# Substitutions in a nanobody directed at a DUF4406 domain-containing protein

The target is a DUF4406 domain-containing protein from an uncultured Selenomonas species.

Target sequence: MKKYYLSHPYTGNETENIASARRKKVMIQASCTDALVINPLDFFLGIDEVLTHAEVMEKAIFLLKDCDAMILCAGWQDSKGCQEEDVYAKENGIGVIPFSKWDMGACS

Starting nanobody, numbered sequentially along the chain: QVQLQESGGGLVQAGGSLRLSCAASGSDISNDLVGWYRQAPGKQREFVAISIRRLTEYAGSVKGRFTISRDNAKNTVYLQMNSLEPEDTAVYYCNVEDDDSQYWGQGTQVTVSA

Modelled complex:
Amino acid sequence: MKKYYLSHPYTGNETENIASARRKKVMIQASCTDALVINPLDFFLGIDEVLTHAEVMEKAIFLLKDCDAMILCAGWQDSKGCQEEDVYAKENGIGVIPFSKWDMGACS
Amino acid sequence: QVQLQESGGGLVQAGGSLRLSCAASGSDISNDLVGWYRQAPGKQREFVAISIRRLTEYAGSVKGRFTISRDNAKNTVYLQMNSLEPEDTAVYYCNVEDDDSQYWGQGTQVTVSA
Repeated sequence: MKKYYLSHPYTGNETENIASARRKKVMIQASCTDALVINPLDFFLGIDEVLTHAEVMEKAIFLLKDCDAMILCAGWQDSKGCQEEDVYAKENGIGVIPFSKWDMGACS
Repeated sequence: QVQLQESGGGLVQAGGSLRLSCAASGSDISNDLVGWYRQAPGKQREFVAISIRRLTEYAGSVKGRFTISRDNAKNTVYLQMNSLEPEDTAVYYCNVEDDDSQYWGQGTQVTVSA
């Protein structure tokens, strides 16, 4: 079973970004039963009110480091969190796949 | 880069139907995530429908009544809205996401009278 990290923008449009990330997680998870999609926004909502950006990112990277690939969502170039996740994935050999290029039929 | 133009909105009585169109220009959107969102006065923009390839998802409030589709030859996305209710009254926005970016149209007004 593979673990995929969903890297989705959060800041600036938080309510819609949370909902969007959840829809994308559901779409991937429904089409890919031999995988677990990890959405860090499900873990860190609320905690970001009491932790710094750096502290939240440390925990996010803790989740990402053990994933088989990262799925990168549109808007990432304007997101500090997504950019940091992309840098980490690149430096640590974790494959990065744009959501729009994700092969929904590849998981069997 | 991608420019989106919605059309097909208007005034309709409850129980009626409308078909919204979203014509894309500047880039081919055949493989992009496409969607429809709506915003009623005084409310936040809310999700209506999205589609990528053969997959679709709908907001619970519109399932069974609305259908998203696309015509890749015309580079156009559609929303068929049936059994319209007054609570469907909103400005409807087309959305496209490619690998990196989101694009939005300017919106088309849908008004459903009781």

All structures and binding effects described here are computed, not measured, and should not be read as experimental findings.

## 1. S101Y

The starting design serves as the first baseline. Its S101, in CDR3, lies near A74 and G75 of the target but makes little contact with either. The substitution is S101Y.

The model predicts that S101Y strengthens the interface with the target, and the variant becomes the new baseline. Y101 now hydrogen-bonds to the target's Q77 and rests against it, while the neighbouring binder residue Q102 gains packing against A74. The likely reason is size: tyrosine offers an aromatic surface and a polar group where serine is too short to do much.

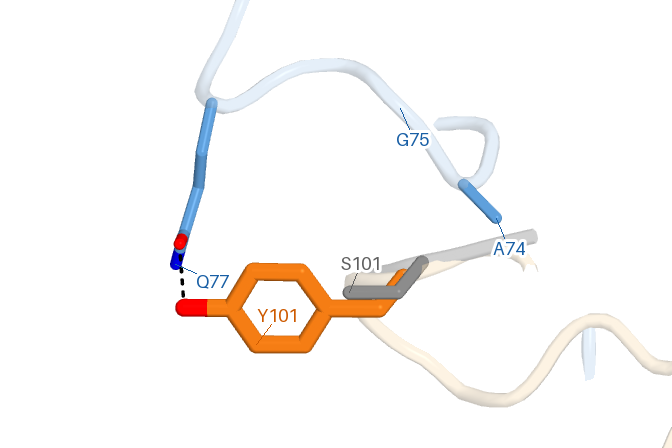
Close-up of S101Y with target residues A74, G75 and Q77; the old side chain is gray, the new one orange and the target's residues blue. These views use one predicted model apiece and draw its polar contacts as dashes; the description keeps to bonds found in a majority of the models.

## 2. Y101D

The same CDR3 position is varied again. In the baseline, Y101 hydrogen-bonds to the target's Q77 and packs against it. The substitution is Y101D.

Built from the baseline, the Y101D variant is predicted to be the weaker binder, so the baseline stands. D101 lies near A74 and G75 without engaging Q77, and the binder's Q102 loses its packing against A74. Aspartate is probably too small, and lacks the aromatic surface, to replace what tyrosine provides beside Q77.

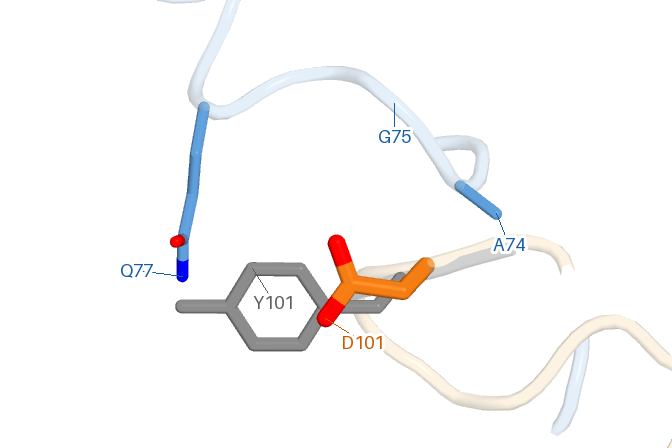
Close-up of Y101D with target residues A74, G75 and Q77.

## 3. D99T

D99, also in CDR3, packs against P98 and K101 of the target, hydrogen-bonds to S100 and forms a salt bridge with K101. The substitution is D99T.

With D99T in place, predicted affinity for the target worsens, and the baseline is kept. T99 still packs against P98 and K101, and its backbone hydrogen-bonds to S100, but the salt bridge is gone. Elsewhere in the binder, D100 gains packing against Q77 and Q102 loses its contact with A74. Threonine is neutral, so the loss plausibly reflects the unpaired positive charge of K101.

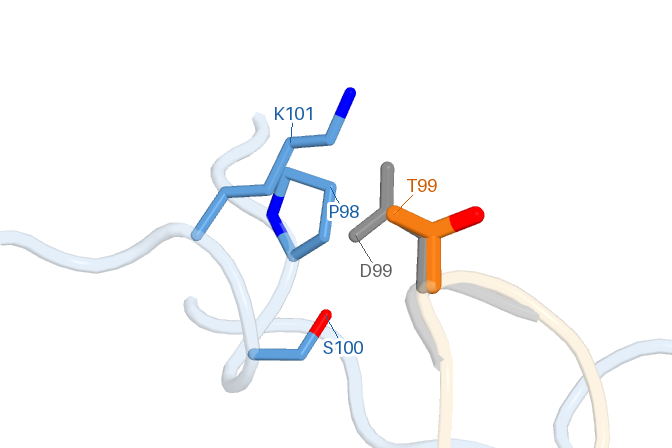
Close-up of D99T with target residues P98, S100 and K101.

## 4. D98N and Y101F

Two CDR3 substitutions are made together, D98N and Y101F. D98 sits at the margin, near the target's A74 and S100, whereas Y101 both hydrogen-bonds to Q77 and packs against it.

The model predicts that the pair leaves the interface with the target about as strong as before, and the baseline is retained. N98 remains marginal. F101 keeps its packing against Q77 but loses the hydrogen bond, and the binder's Q102 loses A74. The aromatic ring may therefore matter more at position 101 than the hydroxyl, although a compensating effect of D98N cannot be excluded.

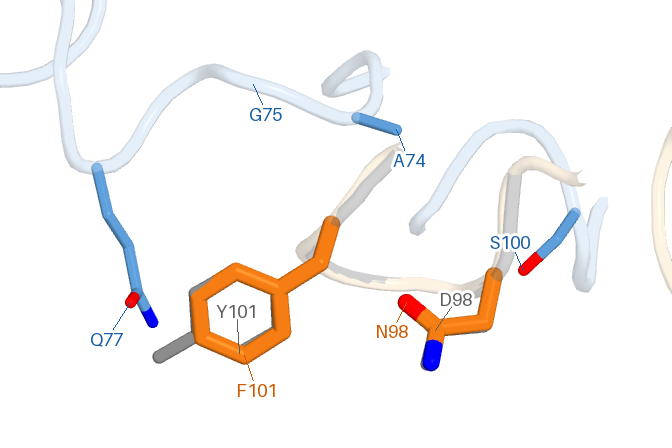
Close-up of D98N and Y101F with target residues A74, G75, Q77 and S100.

## 5. L55I and E57L

Attention moves to CDR2, where L55 packs against the target's M27 and E57 makes only slight contact with V26 and M27. The substitutions are L55I and E57L.

Built from the baseline, the double variant is predicted to be the stronger binder, and it becomes the new baseline. I55 reaches M27, S31 and M104, and L57 packs against R23, V26 and M27. The binder's L33 gains M27 and D100 gains packing against Q77, while Y101 keeps only its hydrogen bond to Q77 and Q102 loses A74. An apolar leucine probably suits V26 and M27 better than a charged glutamate, but the two substitutions cannot be credited separately.

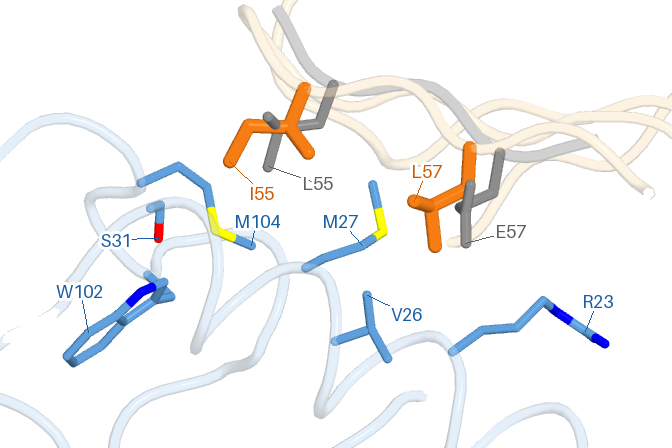
Close-up of L55I and E57L with target residues R23, V26, M27, S31, W102 and M104.

## 6. I52D, R53T and R54Y

Three neighbouring CDR2 residues change at once. I52 packs against M27, F99, S100 and M104 of the target; the R53 side chain hydrogen-bonds to the backbone of S100 and W102; R54 lies near G105. The substitutions are I52D, R53T and R54Y.

With all three in place, predicted affinity for the target worsens greatly, and the baseline is kept. D52 retains only M27, and T53 has no steady contact. Y54 does gain a hydrogen bond to D103 and packs against it. Among other binder residues, I50 loses R23, and I55 exchanges S31 and M104 for A30. A charged aspartate is a poor match for the apolar surroundings of I52, which may explain part of the loss.

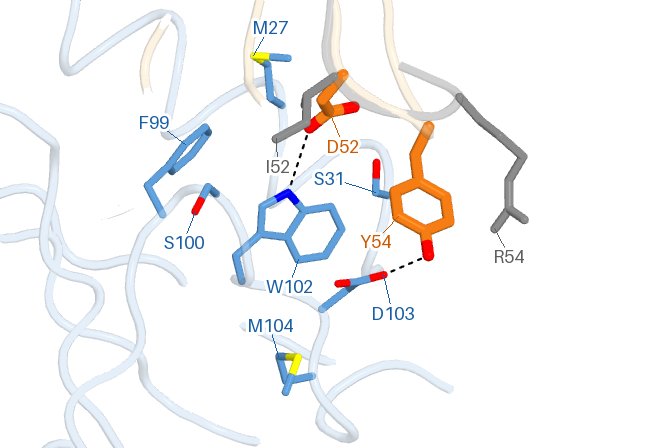
Close-up of I52D and R54Y with target residues M27, S31, F99, S100, W102, D103 and M104.

## 7. D100G

D100, in CDR3, pairs backbone to backbone with the target's G75, hydrogen-bonds to W76 and packs against Q77. The substitution is D100G.

The model predicts that D100G weakens the interface with the target, so the baseline stands. The backbone pairing with G75 survives, but the contacts with W76 and Q77 disappear. Binder residue Y101 now packs against Q77, while I55 loses M104 and D99 loses both P98 and its backbone hydrogen bond to S100. Glycine has no side chain with which to hold W76 and Q77, a likely source of the deficit.

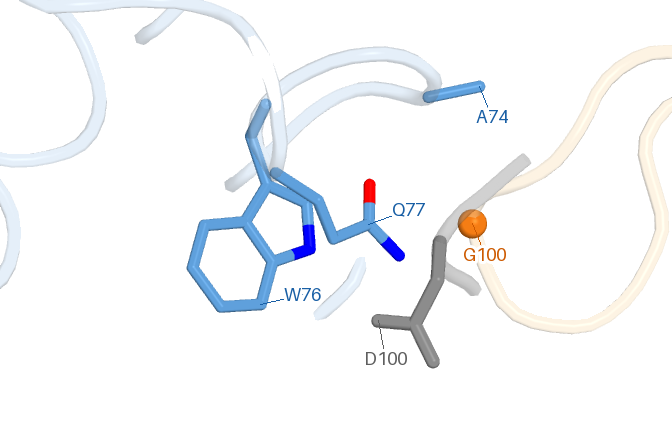
Close-up of D100G with target residues A74, W76 and Q77.

## 8. L33Y and I55V

L33, in CDR1, packs against M27 and F99 of the target, and I55, in CDR2, packs against M27, S31 and M104. The substitutions are L33Y and I55V.

Built from the baseline, this variant is predicted to be much the weaker binder and is not carried forward. Y33 touches K24 and F99 but no longer M27, and V55 keeps only M27. Three other binder residues gain contacts, Y37 with E16, Y101 with Q77 and Q102 with A74, yet I50 loses R23, I52 loses S100 and L57 loses V26. The larger tyrosine may fit poorly beside M27, though its effect is not separated from that of the shorter valine.

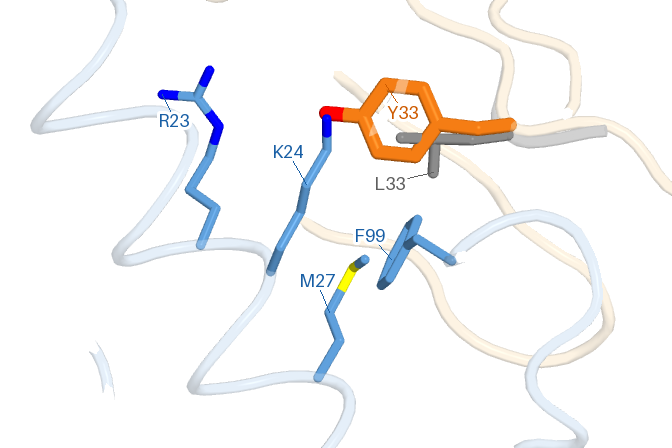
Close-up of L33Y with target residues R23, K24, M27 and F99.

## 9. R53D, I55V and D100Q

In the baseline, the R53 side chain hydrogen-bonds to the target backbone at S100 and W102, I55 packs against M27, S31 and M104, and D100 engages G75, W76 and Q77. The substitutions are R53D, I55V and D100Q.

With these in place, predicted affinity for the target worsens, and the baseline remains. D53 hydrogen-bonds to the backbone of M104 and packs against that residue, but sits close to the target's D103. V55 loses S31. Q100 keeps its backbone pairing with G75 and gains a hydrogen bond to Q77, at the cost of W76. Like charges at D53 and D103 probably repel, though the three effects remain entangled.

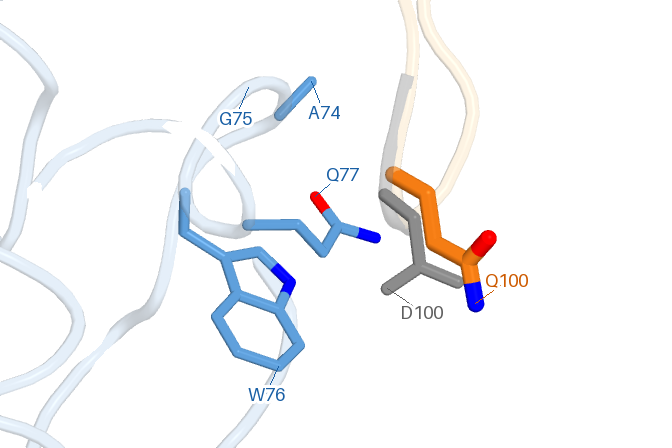
Close-up of D100Q with target residues A74, G75, W76 and Q77.

## 10. I55W, D98I and D100N

The three residues replaced here are I55, packed against the target's M27, S31 and M104; D98, marginal near A74 and S100; and D100, bound to G75, W76 and Q77. The substitutions are I55W, D98I and D100N.

The model predicts that the combination greatly weakens the interface with the target, and the baseline is kept. W55 retains only M27, and I98 has no steady contact. N100 gains a side-chain hydrogen bond to the backbone of L72 and packs against C73, A74, W76 and P98, while its backbone bonds to G75 and Q77. Of the other binder residues, Y101 packs against Q77, I52 loses S100, and L57 loses V26 and M27. Tryptophan may be too bulky for the site that isoleucine fills.

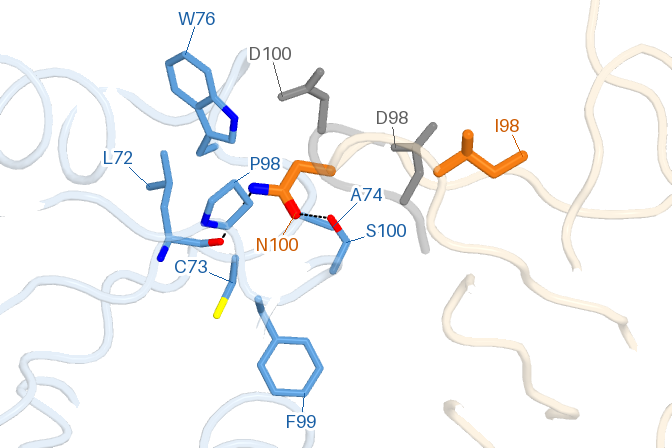
Close-up of D98I and D100N with target residues L72, C73, A74, W76, P98, F99 and S100.

## 11. D99N and Q102W

D99 packs against P98 and K101 of the target, hydrogen-bonds to S100 through both side chain and backbone, and forms the salt bridge with K101. Q102 lies near A74. The substitutions are D99N and Q102W.

Built from the baseline, the double variant is predicted to be far the weaker binder, so the baseline stands. N99 keeps P98 and one hydrogen bond to S100 but loses K101. W102 packs against A74 and G75. In CDR2, R53 forms a salt bridge with D103 but gives up the backbone of W102, and I55 loses M104. Asparagine is close to aspartate in size but uncharged, which points to the lost charge pairing, with Q102W as a possible contributor.

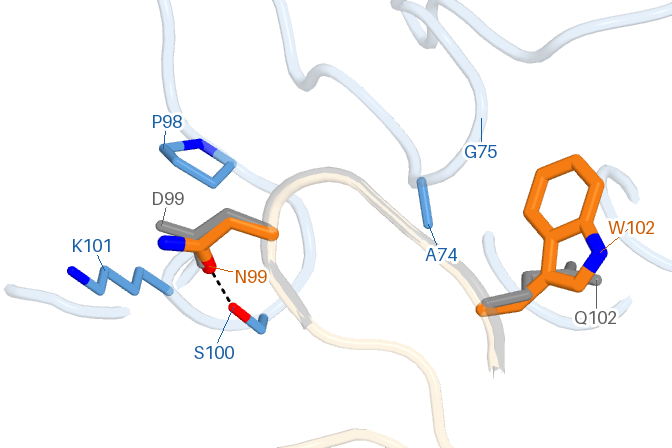
Close-up of D99N and Q102W with target residues A74, G75, P98, S100 and K101.

## 12. R53K and D98R

The R53 side chain hydrogen-bonds to the target backbone at S100 and W102, and D98 lies near A74 and S100. The substitutions are R53K and D98R.

With both in place, predicted affinity for the target worsens greatly, and neither is carried forward. The model does not settle on a reliable placement of this variant, so there are no new contacts to interpret. R53K conserves the positive charge while D98R reverses one, but the cause of the loss remains open.

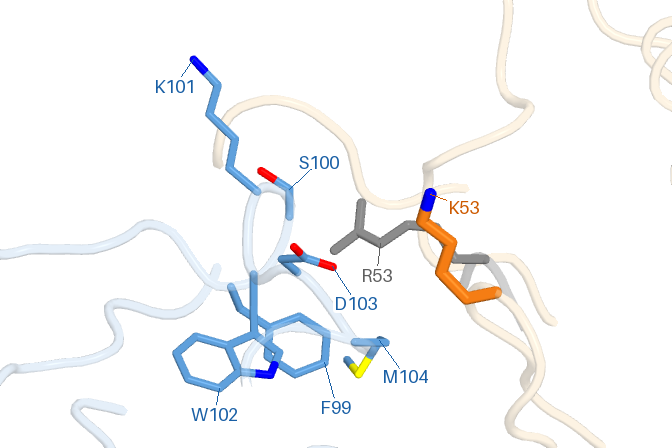
Close-up of R53K with target residues F99, S100, K101, W102, D103 and M104.

## 13. L57A, D98G and D99A

L57 packs against R23, V26 and M27 of the target, D98 is marginal, and D99 engages P98, S100 and K101. The substitutions are L57A, D98G and D99A.

The model predicts that this combination greatly weakens the interface with the target, and the baseline is retained. Again the predicted pose is too uncertain to supply contacts. Alanine cannot form a salt bridge with K101, which may account for some of the effect, but the shares of the three substitutions are unknown.

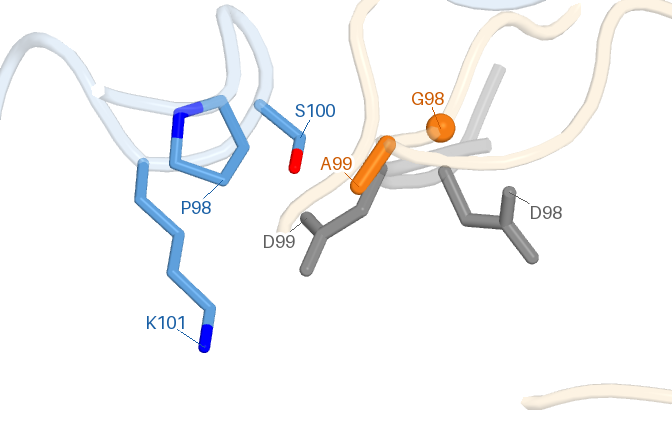
Close-up of D98G and D99A with target residues P98, S100 and K101.

## 14. D99F

Position 99 is now varied alone. D99 holds the target's K101 by a salt bridge, hydrogen-bonds to S100 and packs against P98. The substitution is D99F.

Built from the baseline, the D99F variant is predicted to be far the weaker binder, and the baseline stands. The placement of the complex is unreliable, so the contacts themselves explain nothing. Phenylalanine is large and uncharged, and so cannot answer the positive charge of K101.

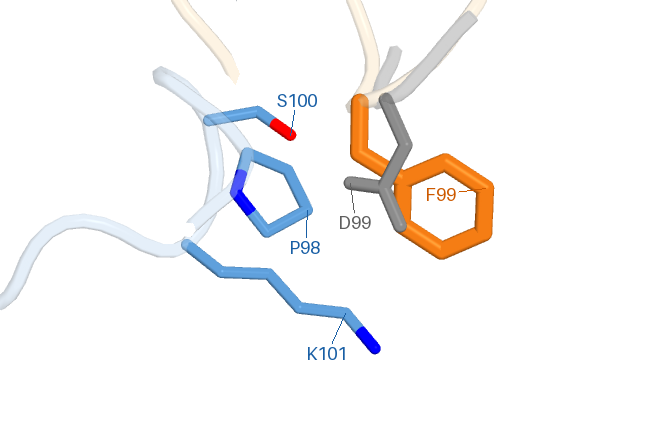
Close-up of D99F with target residues P98, S100 and K101.

## 15. L33I and D100P

L33 packs against the target's M27 and F99, while D100 pairs with the backbone of G75, hydrogen-bonds to W76 and packs against Q77. The substitutions are L33I and D100P.

With both in place, predicted affinity for the target worsens greatly, and the baseline is kept. No dependable pose emerges from which to read contacts. Proline has less capacity for backbone hydrogen bonding than other residues, so the pairing with G75 may suffer; L33I, a milder change, is not tested separately.

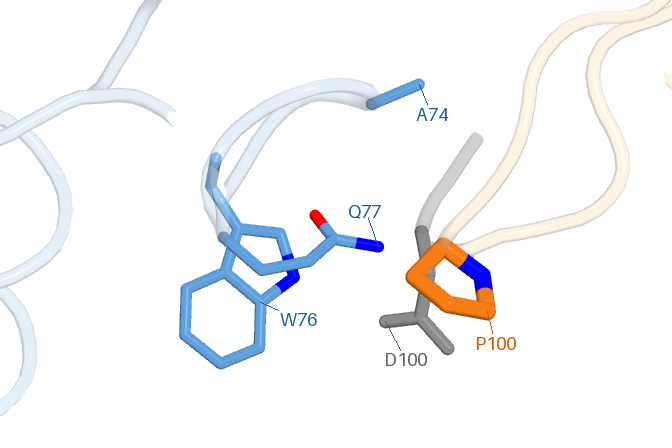
Close-up of D100P with target residues A74, W76 and Q77.

## 16. D100N

D100 again pairs with the target's G75 through its backbone, hydrogen-bonds to W76 and packs against Q77. The substitution, this time on its own, is D100N.

The model predicts that D100N leaves the interface with the target essentially intact; the baseline is not replaced. N100 keeps every one of these contacts and adds a hydrogen bond to Q77. Asparagine is similar in size and also polar, which suggests that the negative charge is not essential here.

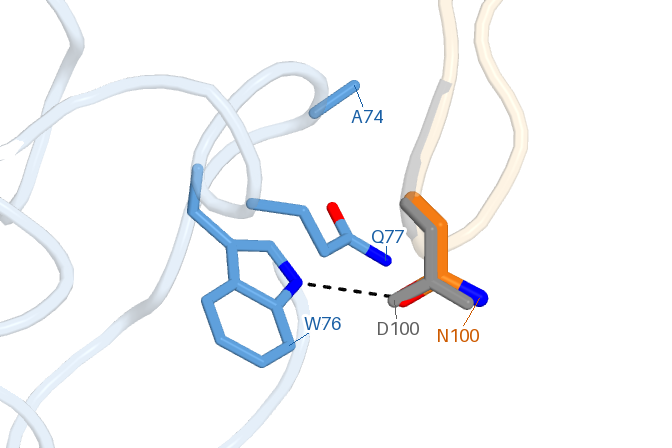
Close-up of D100N with target residues A74, W76 and Q77.

## 17. D99S and Y101A

D99 contacts P98, S100 and K101 of the target, and Y101 hydrogen-bonds to Q77. The substitutions are D99S and Y101A.

Built from the baseline, the double variant is predicted to be far the weaker binder and is set aside. S99 still packs against P98, and its backbone still bonds to S100, but K101 is released. A101 lies near A74 and G75 without reaching Q77, and the binder's D100 loses its hydrogen bond to W76. Both replacements are small and uncharged, so the loss of K101's partner and of the contact with Q77 may act together.

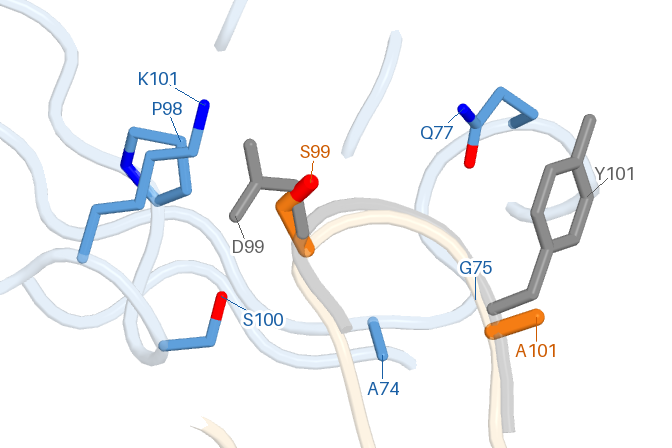
Close-up of D99S and Y101A with target residues A74, G75, Q77, P98, S100 and K101.

## 18. D32L, I52K and R53G

D32, in CDR1, has no steady contact with the target. I52 packs against M27, F99, S100 and M104, and the R53 side chain hydrogen-bonds to the backbone of S100 and W102. The substitutions are D32L, I52K and R53G.

With all three in place, predicted affinity for the target improves, and the variant becomes the new baseline. K52 gives up M27 but keeps F99, S100 and M104, and its side chain takes over the hydrogen bonds to the backbone of S100 and W102. L32 comes near S100, and G53 near M104. The R54 side chain now bonds to the backbone of S31 and M104, and I55 adds A30. Lysine's long chain, apolar along its length and charged at its tip, probably lets one residue do the work of two, though the gain belongs to the combination.

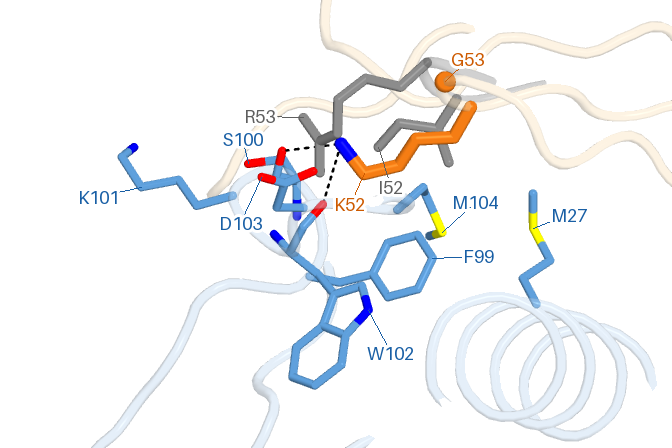
Close-up of I52K and R53G with target residues M27, F99, S100, K101, W102, D103 and M104.

## 19. D100Y

In the new baseline, D100 pairs with the backbone of the target's G75, hydrogen-bonds to W76 and Q77, and packs against Q77. The substitution is D100Y.

The model predicts that D100Y leaves the interface with the target about as strong as before, and the baseline is unchanged. Y100 keeps the backbone pairing and packs against both W76 and Q77, while the backbone of the binder's D99 gains a hydrogen bond to W76. Aromatic packing appears to compensate for the lost side-chain hydrogen bonds.

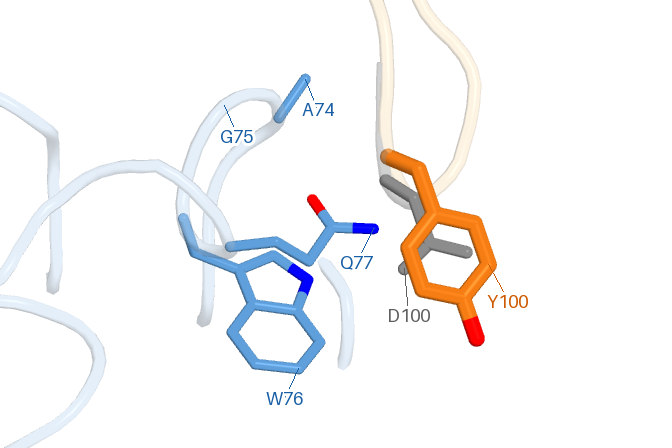
Close-up of D100Y with target residues A74, G75, W76 and Q77.

## The final design

The best design overall is the variant from step 18, which carries D32L, I52K, R53G, L55I, E57L and S101Y. It is predicted to bind far better than the starting nanobody.

Final sequence: QVQLQESGGGLVQAGGSLRLSCAASGSDISNLLVGWYRQAPGKQREFVAISKGRITLYAGSVKGRFTISRDNAKNTVYLQMNSLEPEDTAVYYCNVEDDDYQYWGQGTQVTVSA

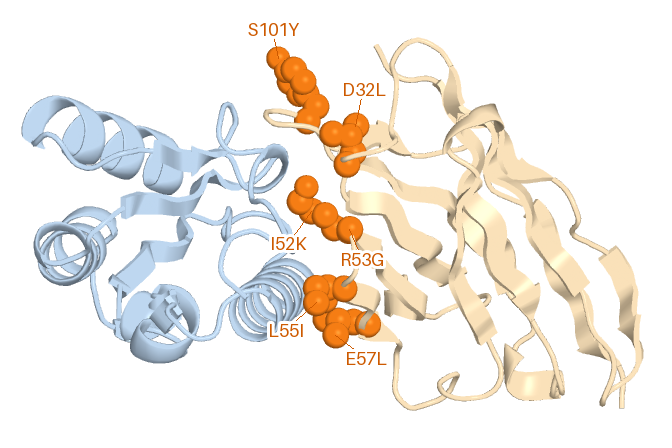
The whole final complex, with the target pale blue, the binder pale orange and the side chains that differ from the start shown as orange spheres.

## What this target wants from a binder

The predictions favor an acidic residue at binder position 99 above all. Aspartate there meets K101 and S100 of the target, and every replacement tried loses; threonine and phenylalanine do so on their own, the others in combinations.

Position 100 is more permissive. Aspartate, asparagine and tyrosine perform alike, so the site seems to want a side chain that can engage W76 or Q77, whether polar or aromatic. Glycine is unfavorable, and glutamine and proline appear only in losing combinations. At position 101, an aromatic residue beside Q77 is favored over serine or aspartate.

In CDR2, the predictions favor apolar side chains facing M27 and its neighbours: isoleucine at 55 and leucine at 57, which improve the design as a pair. Valine and tryptophan at 55 occur only in weaker combinations, as do tyrosine and isoleucine in place of L33 in CDR1. At position 52, a long lysine that reaches the backbone of S100 and W102 is favored in company with G53 and L32, whereas aspartate belongs to a losing set.

Several contacts are never varied and so remain untested: E97 with K24, and Y37, F47 and I50 with R23.

What the predictions advise against is removing the negative charge opposite K101, placing acidic groups at 52 or near D103, and trimming the side chains that hold W76 and Q77. The warnings for positions 52 and 53 rest on combined substitutions and are correspondingly less certain.